# A minibinder against a bacterial peptidyl-prolyl cis-trans isomerase

The target is a bacterial peptidyl-prolyl cis-trans isomerase: MHATKGSRVKVHYTGTLQDGSVFDSSRDREPLEFVVGAGQMIAGFDQGVEGMTLGEERILILPPERAYGPWNEDLVMSVPRTHLPEGYDPAEGDQLHMALGPQGRPFPVTVMAVKEDHVVLDGNHRLAGEELTFAVTLVALSGSPEESLHPEESEKS

The starting design is a 63-residue minibinder: MKKKKKKKKKREKVWVPIYIQIELSNGKTIYFEAYVEVDEKQLAALLNQEHKYYYYFLLAILR

The predicted pose of the binder on its target:
């Protein structure tokens, strides 16, 4: 039985950068659960789990375009220093949260540079531009439509 | 003979309000409005980034 598009899977993973450092792992958590091909995961991870059998271990080496994307210069923006409140003294590496509009949901941005008249913010994901290596173990696999039809039929209230 | 009609498109920039939250070392949070000057590609990228963080595929791996 192989994981195919529409399969509900649980995986354990450890993700490493090219320098070998671990950026994320499920080792100390419950396995990651998702539906293969449903767009829930980065493309390379999702595609890399497709075809796995229960208990299989696989090494996925994902270039940025199959992971969090290339570093995108369009996510770099400048804020005039006169717009900053007097209580804030910006520094490179500061992590802020930014929203577009009063009802927007904040996401992290980082101060990339502090210039004389403006501050440069970077909205890229921290792993943008990185090649990622995932060691993945398929620990559960179910693709039965009958199981999918009753995910919320818990007897427990 | 065909004339080449490729025209370099000028990217118009507009000032867009952004809302920033900063947590200070003393535990206080500052909220303020600022403006950034962005073109259509930058605005589209920022809106897409907000959407990604909200709708989970980035969060599913980075708990």
């Amino acid at each position: 039985m192989h994981a195919t598009k529409g399969s509900r899977v649980k995986v354990h993973y450890t993700g490493t950068l090219q320098d070998g450092s671990v950026f994320d792992s499920s080792r100390d958590r419950e396995p990651l659960e998702f539906v293969v091909g449903a767009g829930q995961m980065i493309a390379g991870f999702d595609q890399g789990v497709e075809g796995m059998t229960l208990g299989e271990e696989r090494i996925l080496i994902l270039p940025p375009e199959r992971a969090y994307g290339p570093w995108n210069e369009d996510l770099v923006m400048s804020v005039p220093r006169t717009h900053l409140p007097e209580g804030y003294d910006p520094a490179e590496g500061d992590q802020l949260h930014m929203a577009l509009g009063p009802q927007g949901r904040p996401f992290p941005v980082t101060v990339m540079a502090v210039k004389e008249d403006h501050v440069v913010l970077d909205g890229n994901h921290r792993l943008a531009g990185e090649e990622l290596t995932f060691a993945v173990t398929l620990v559960a696999l179910s693709g039965s439509p009958e199981e999918s039809l009753h995910p919320e039929e818990s007897e427990k209230s | 003979m065909k004339k080449k009609k490729k025209k370099k498109k000028k990217r118009e920039k507009v000032w867009v309000p952004i809302y920033i939250q900063i947590e200070l070392s003393n535990g206080k949070t500052i909220y303020f409005e600022a403006y950034v000057e962005v073109d259509e590609k930058q605005l589209a990228a920022l809106l897409n980034q907000e959407h990604k963080y909200y709708y989970y595929f980035l969060l599913a791996i980075l708990r």

The binder's first strand pairs with the target's backbone at H97 and A99, and its second lies against target H83, L84 and P85. A helix covers target L75, M77, L100 and F107, and the tail loop reaches target Y13, M41, I42 and Y68.

Every structure and binding outcome here is computed, and none has been measured. Mutations are always in the binder, and each variant is compared with the parent, the best design so far.

## The helix end and the tail

Q: What is the predicted binding outcome of Y53P/Y54F?

A: No meaningful shift. Position 53 stops packing on target F107 and P108, and removing the hydroxyl at 54 ends a hydrogen bond to target R105. New hydrogen bonds from binder E50 and K52 may compensate. The parent stays.

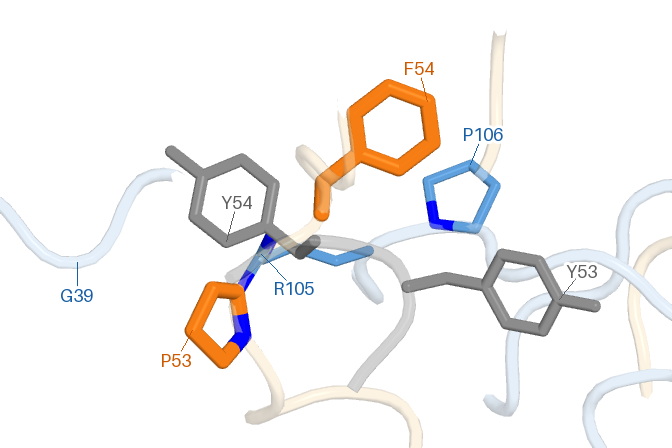
Y53P/Y54F near target G39, R105 and P106, with old side chains gray, new ones orange and target residues blue. Only one of the repeated predictions is pictured each time, with dashes for its possible hydrogen bonds; the discussion ignores those that don't recur across predictions.

Q: With Y56N/I61K, does the modelled binder become less sticky toward the target?

A: No, it becomes stickier. In the tail, Y56 only grazes target Q40, whereas N56 hydrogen-bonds to the backbone at target G39 and I42. K61 gives up the isoleucine's hydrophobic contacts, but binder F57 gains target Y68 and binder E50 forms a salt bridge with target R105. The tail seems to settle differently, though neither mutation can be credited alone. This variant becomes the parent.

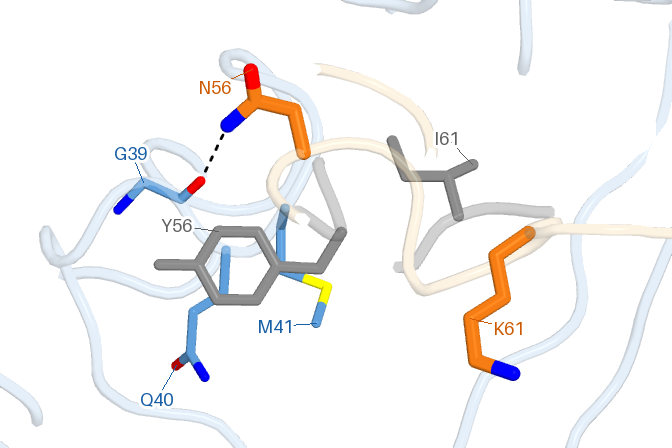
Y56N/I61K near target G39, Q40 and M41.

## The strands and the helix face

Q: Is I18F/Q21L predicted to be a stronger binder?

A: No, it is far weaker. On the first strand, F18 keeps target M98 and adds L100, while L21 retains the backbone bond to target H97. Binder L46, however, loses target L100. The bulky ring may crowd the place where strand and helix meet.

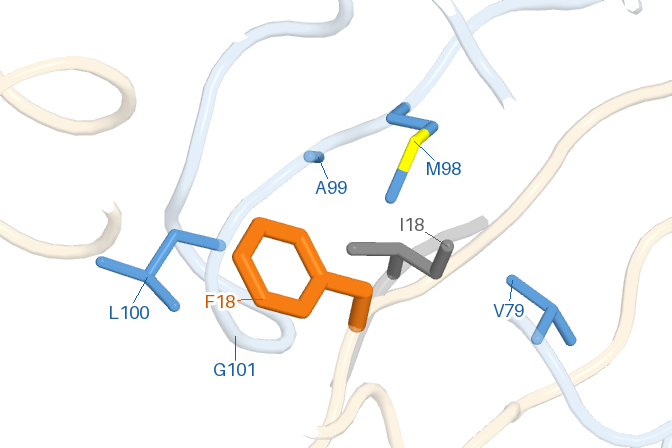
I18F near target M98, A99 and L100.

Q: Would the binder be expected to bind better or worse after L24V/Y35M?

A: Neither, it should be similar. L24 only brushes target G87 and Y88, so shortening it sacrifices little. On the second strand, M35 keeps both the tyrosine's packing on target H83 and its backbone hydrogen bond, which needs no particular side chain.

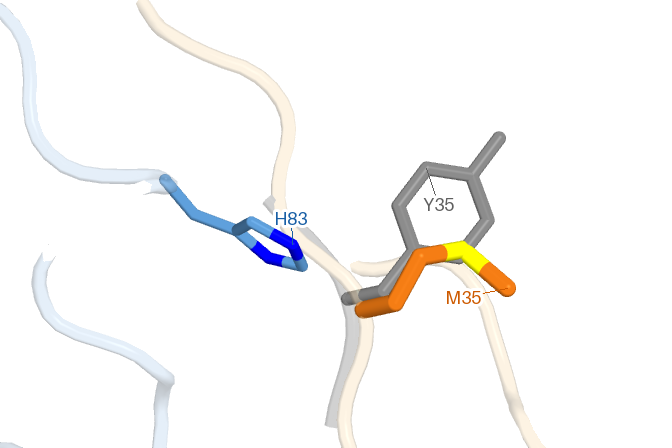
Y35M beside target H83.

Q: How would I18F/Q49R change the binder's predicted engagement with the target?

A: It weakens engagement. F18 spreads onto target M77 and L100, and R49 in the helix adds target H125 to the glutamine's contacts. Meanwhile binder Y53 loses H125, and binder N56 loses its hydrogen bonds. Both variants containing I18F decline, which casts suspicion on the ring without isolating it.

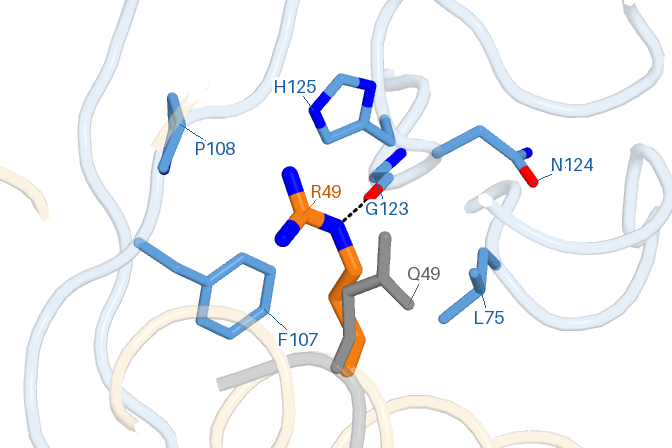
Q49R near target L75, F107 and H125.

Q: What does the prediction give for E33A/L43T?

A: No meaningful shift. Position 33 scarcely meets target H83 with either side chain. The smaller, more polar T43 lets go of most of the leucine's contact with target L100, which suggests that this part of the helix contributes little.

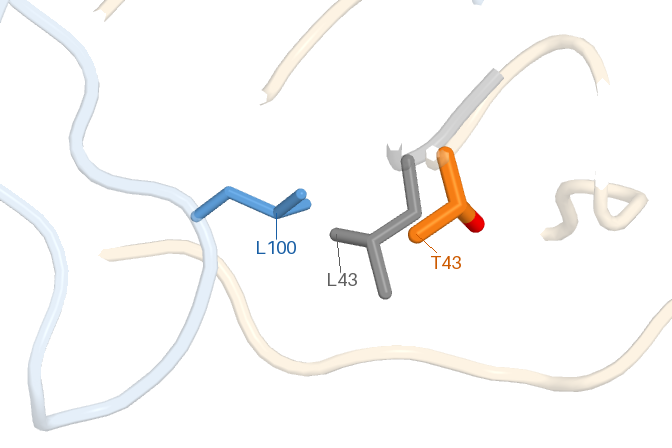
L43T beside target L100.

Q: Does Y19L/Y53L make the modelled binder less sticky?

A: Yes, much less sticky. L19 keeps the strand pairing with target A99 but no longer covers G101 and P102. L53 holds target F107 but loses P108 and H125. Flat aromatic rings often pack well against proline, and either loss could matter.

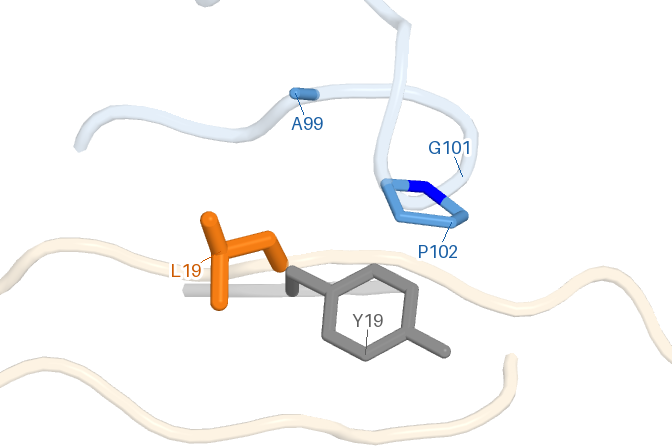
Y19L near target A99, G101 and P102.

Q: Is L47F/E50R a stronger binder in the prediction?

A: No, it is weaker. F47 packs on target L100 as the leucine does. R50 keeps target F107 but loses the glutamate's salt bridge and backbone hydrogen bond with target R105. Placing one positive charge beside another is a plausible cause, though the larger F47 may contribute.

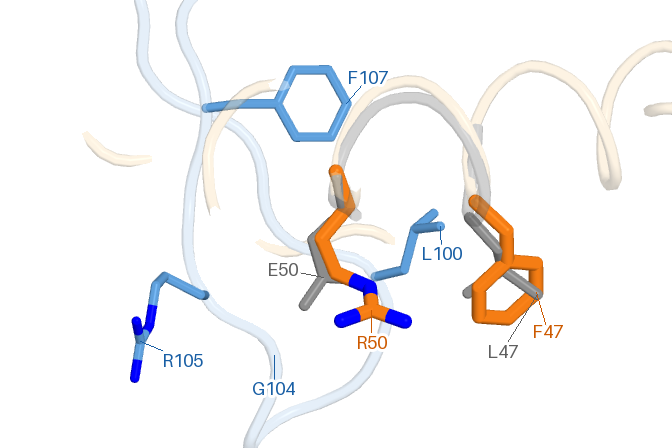
L47F/E50R near target L100, R105 and F107.

Q: Should the binder bind better or worse after P17R/K41R?

A: Worse, according to the prediction. R41 preserves the lysine's salt bridge with target D74. R17 loses the proline's backbone bond to target G101, and nearby binder W15 comes off target P80. Proline's rigidity may help position the start of this strand.

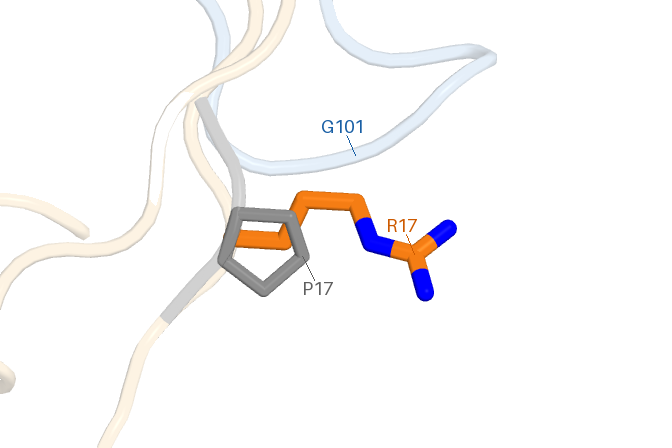
P17R beside target G101.

## The tail and the adjoining helix

Q: How would F57K/L59Y change the modelled engagement?

A: It strengthens engagement. The tail rearranges: Y59 leaves the leucine's site at target Y13, F45 and F134 and takes over the F57 site at target I42, Y68 and H125, adding a hydrogen bond to the Y68 backbone. K57 moves onto target L32 and M41 and bonds to the backbone of E33 and Q40. Both new side chains combine a packing surface with a polar tip, which may suit these sites. The pair is carried forward as the parent.

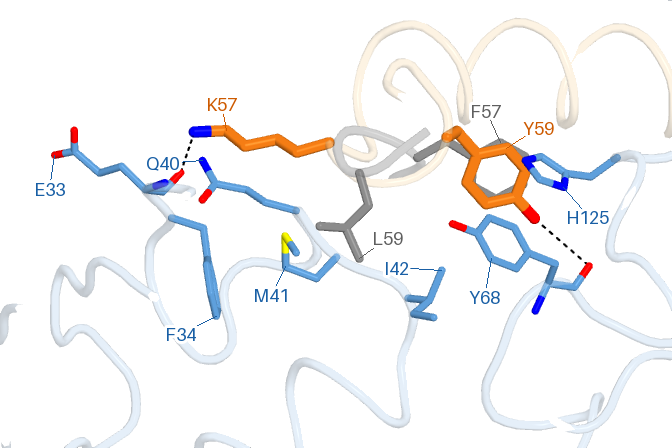
F57K/L59Y near target E33, Q40, M41, I42, Y68 and H125.

Q: What is the computed outcome of I22V/E50Q?

A: No meaningful shift. V22 still packs on target Y88 and L96. Q50 loses the salt bridge to target R105, but keeps the packing and hydrogen-bonds to the backbone of target L100. The negative charge thus looks dispensable, so the trouble with arginine here may be its positive charge or its size.

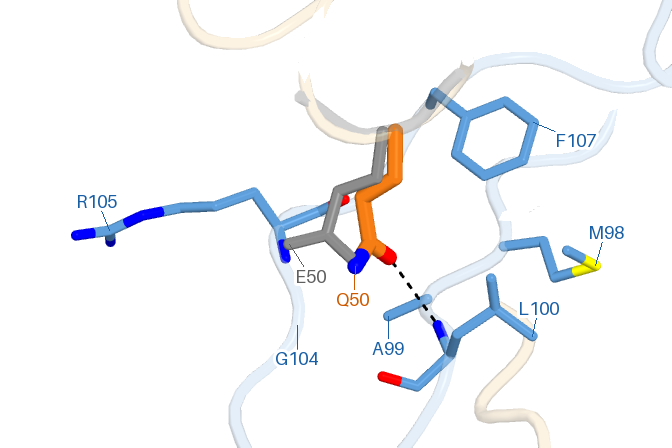
E50Q near target L100, R105 and F107.

Q: With Y53L/Y54M, is the binder predicted to become less sticky?

A: Yes, by a wide margin. L53 again loses target P108 and H125, and M54 loses the tyrosine's packing and hydrogen bond at target P106. Y53L now appears in two steep declines, though never alone. The starting design tolerates Y53P/Y54F, so any need for Y53 probably depends on context, perhaps on the H125 contact it has since acquired.

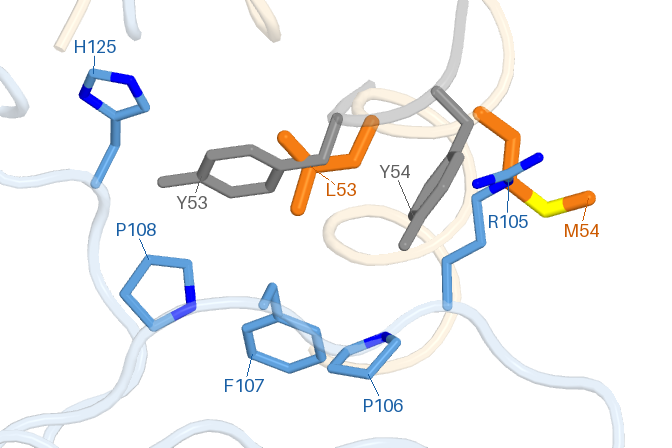
Y53L/Y54M near target R105, P106, F107, P108 and H125.

Q: Is A45T/Q49T expected to be a stronger binder?

A: No, it binds about as well. T45 lies on target D74 and L75 just as the alanine does. The shorter T49 keeps target F107 but no longer reaches L75 or the G123 backbone, so that hydrogen bond appears optional.

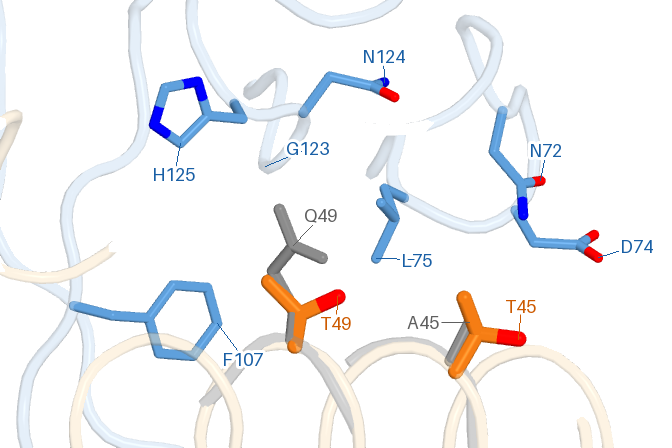
A45T/Q49T near target D74, L75, F107 and G123.

## The strand edges and the tail pocket

Q: Would the modelled binder bind better or worse after Y19H/Q21L?

A: Neither, it should be similar. Both positions keep their backbone bonds, to target A99 and H97, although H19 loses the packing on target G101 and P102. That packing and the glutamine both seem expendable here, which points further toward Y53L and I18F as causes of the earlier declines.

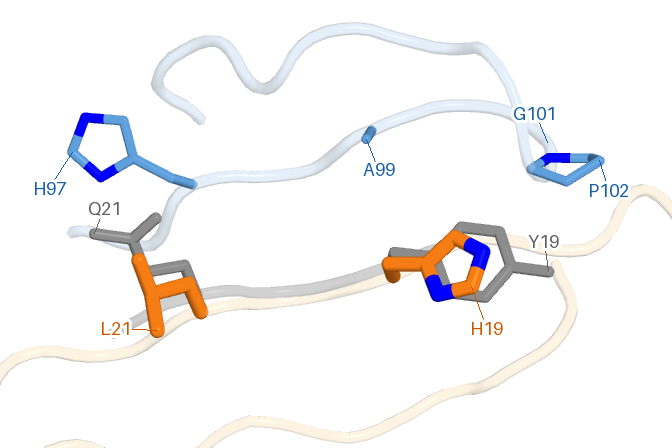
Y19H/Q21L near target H97, A99, G101 and P102.

Q: How would Y35W/Y55S change predicted engagement?

A: It leaves engagement about unchanged. W35 keeps the backbone bond and adds packing on target H83. At the helix end, S55 loses the tyrosine's hydrogen bond to target A38 and most of its contact with G39. These changes may be minor, or they may cancel.

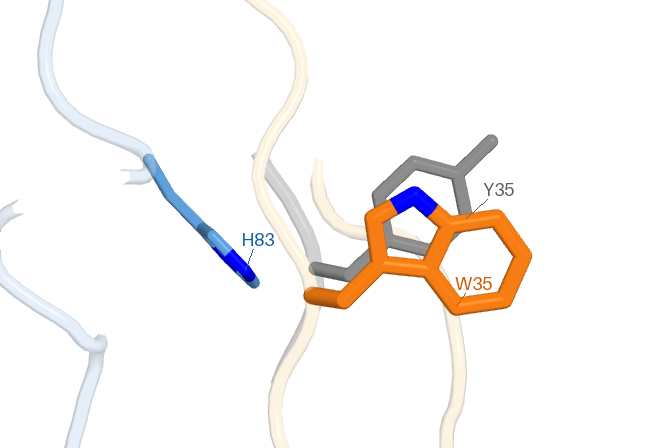
Y35W beside target H83.

Q: What is the predicted binding outcome of L43M/L58V?

A: A reduction. M43 still packs on target L100. In this parent, L58 fills the hydrophobic pocket lined by target Y13, L32, F45 and F134, while V58 reaches only target Q40, M41 and I42 and loses a backbone bond to Y68. Valine is probably too short, even though binder L62 moves in to touch target F134.

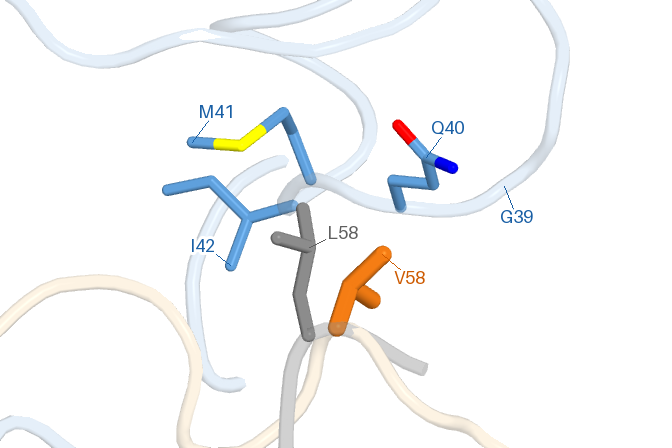
L58V near target Q40, M41 and I42.

Q: Does Q21H/Y35H leave the modelled binder less sticky?

A: No, about equally sticky. H21 adds packing on target H97 and P106, and both histidines preserve their backbone hydrogen bonds, to target H97 and H83. The main chain seems to do the work at these strand positions.

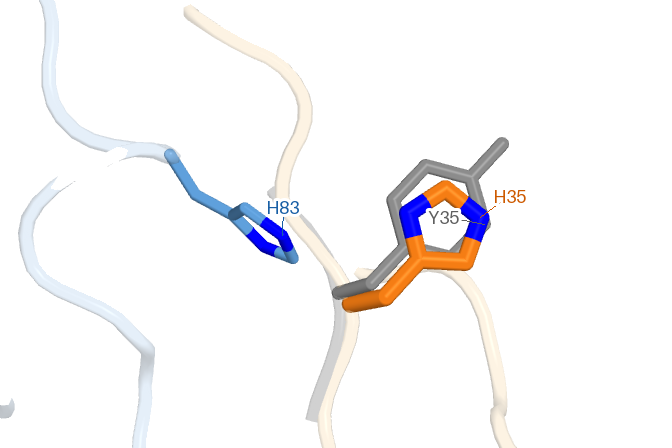
Y35H beside target H83.

Q: Is I20L/N56M computed to be a stronger binder?

A: No, it binds about as well. L20 keeps target L96 and M98 and also reaches L121. M56 trades the asparagine's hydrogen bond to the target M41 backbone for packing on I42, which binder L58 and Y59 then lose. Contact appears to be redistributed with no net gain.

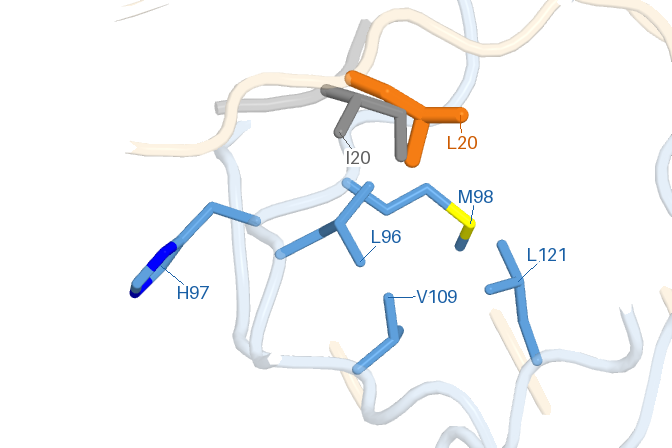
I20L near target L96, M98 and L121.

Q: Would the binder be predicted to bind better or worse after Y35L/Q42M?

A: Neither, it should be similar. L35 keeps the backbone bond to target H83 and packs against it. M42 stays on target D74 but cannot make the glutamine's hydrogen bond to the V76 backbone, apparently at little cost. The parent stays.

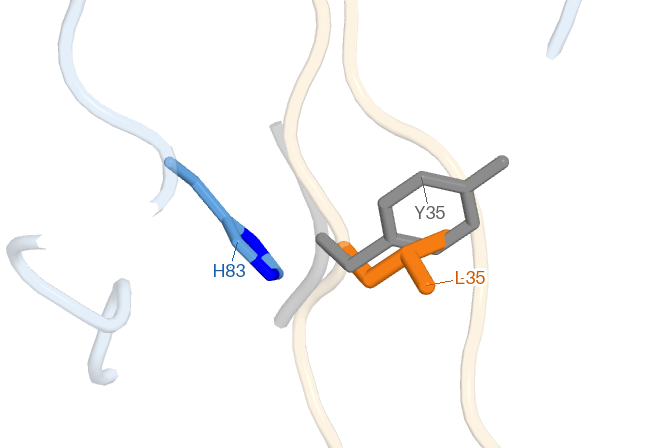
Y35L beside target H83.

## The whole interface

The best design carries Y56N/F57K/L59Y/I61K, all in the tail, and is predicted to bind better than the start, with a confidently modelled interface: MKKKKKKKKKREKVWVPIYIQIELSNGKTIYFEAYVEVDEKQLAALLNQEHKYYYNKLYAKLR

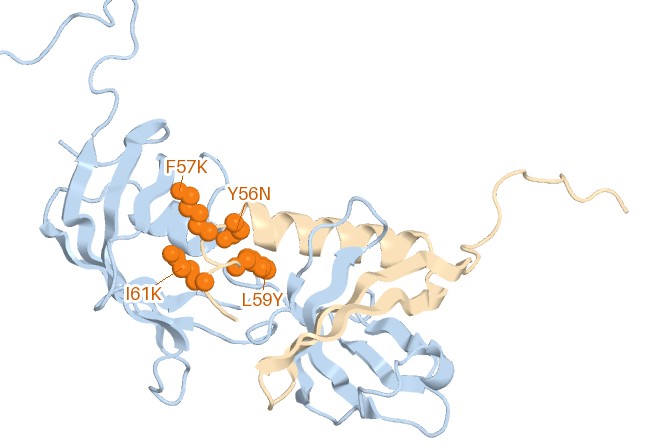
The final complex, with the target pale blue, the binder pale orange and side chains that differ from the start as orange spheres.

The predictions favor a binder strand paired with target H97, A99 and G101, with proline at 17 and aliphatic side chains at 18, 20 and 22 over target M98, L96 and Y88. In the helix, they favor keeping L46 on target L75, M77 and L100, glutamate or glutamine at 50 beside target R105, and aromatic rings at 53 and 54 along target R105 to P108. In the tail, they favor L58 in the hydrophobic pocket, flanked by K57 and Y59, which both pack and bond to the target's backbone.

Binder positions 21 and 35 accept varied side chains, probably because they bond through the main chain. The mutations to avoid are I18F and Y53L above all, then E50R, P17R and L58V, although each is seen only alongside a second mutation and its blame remains an inference.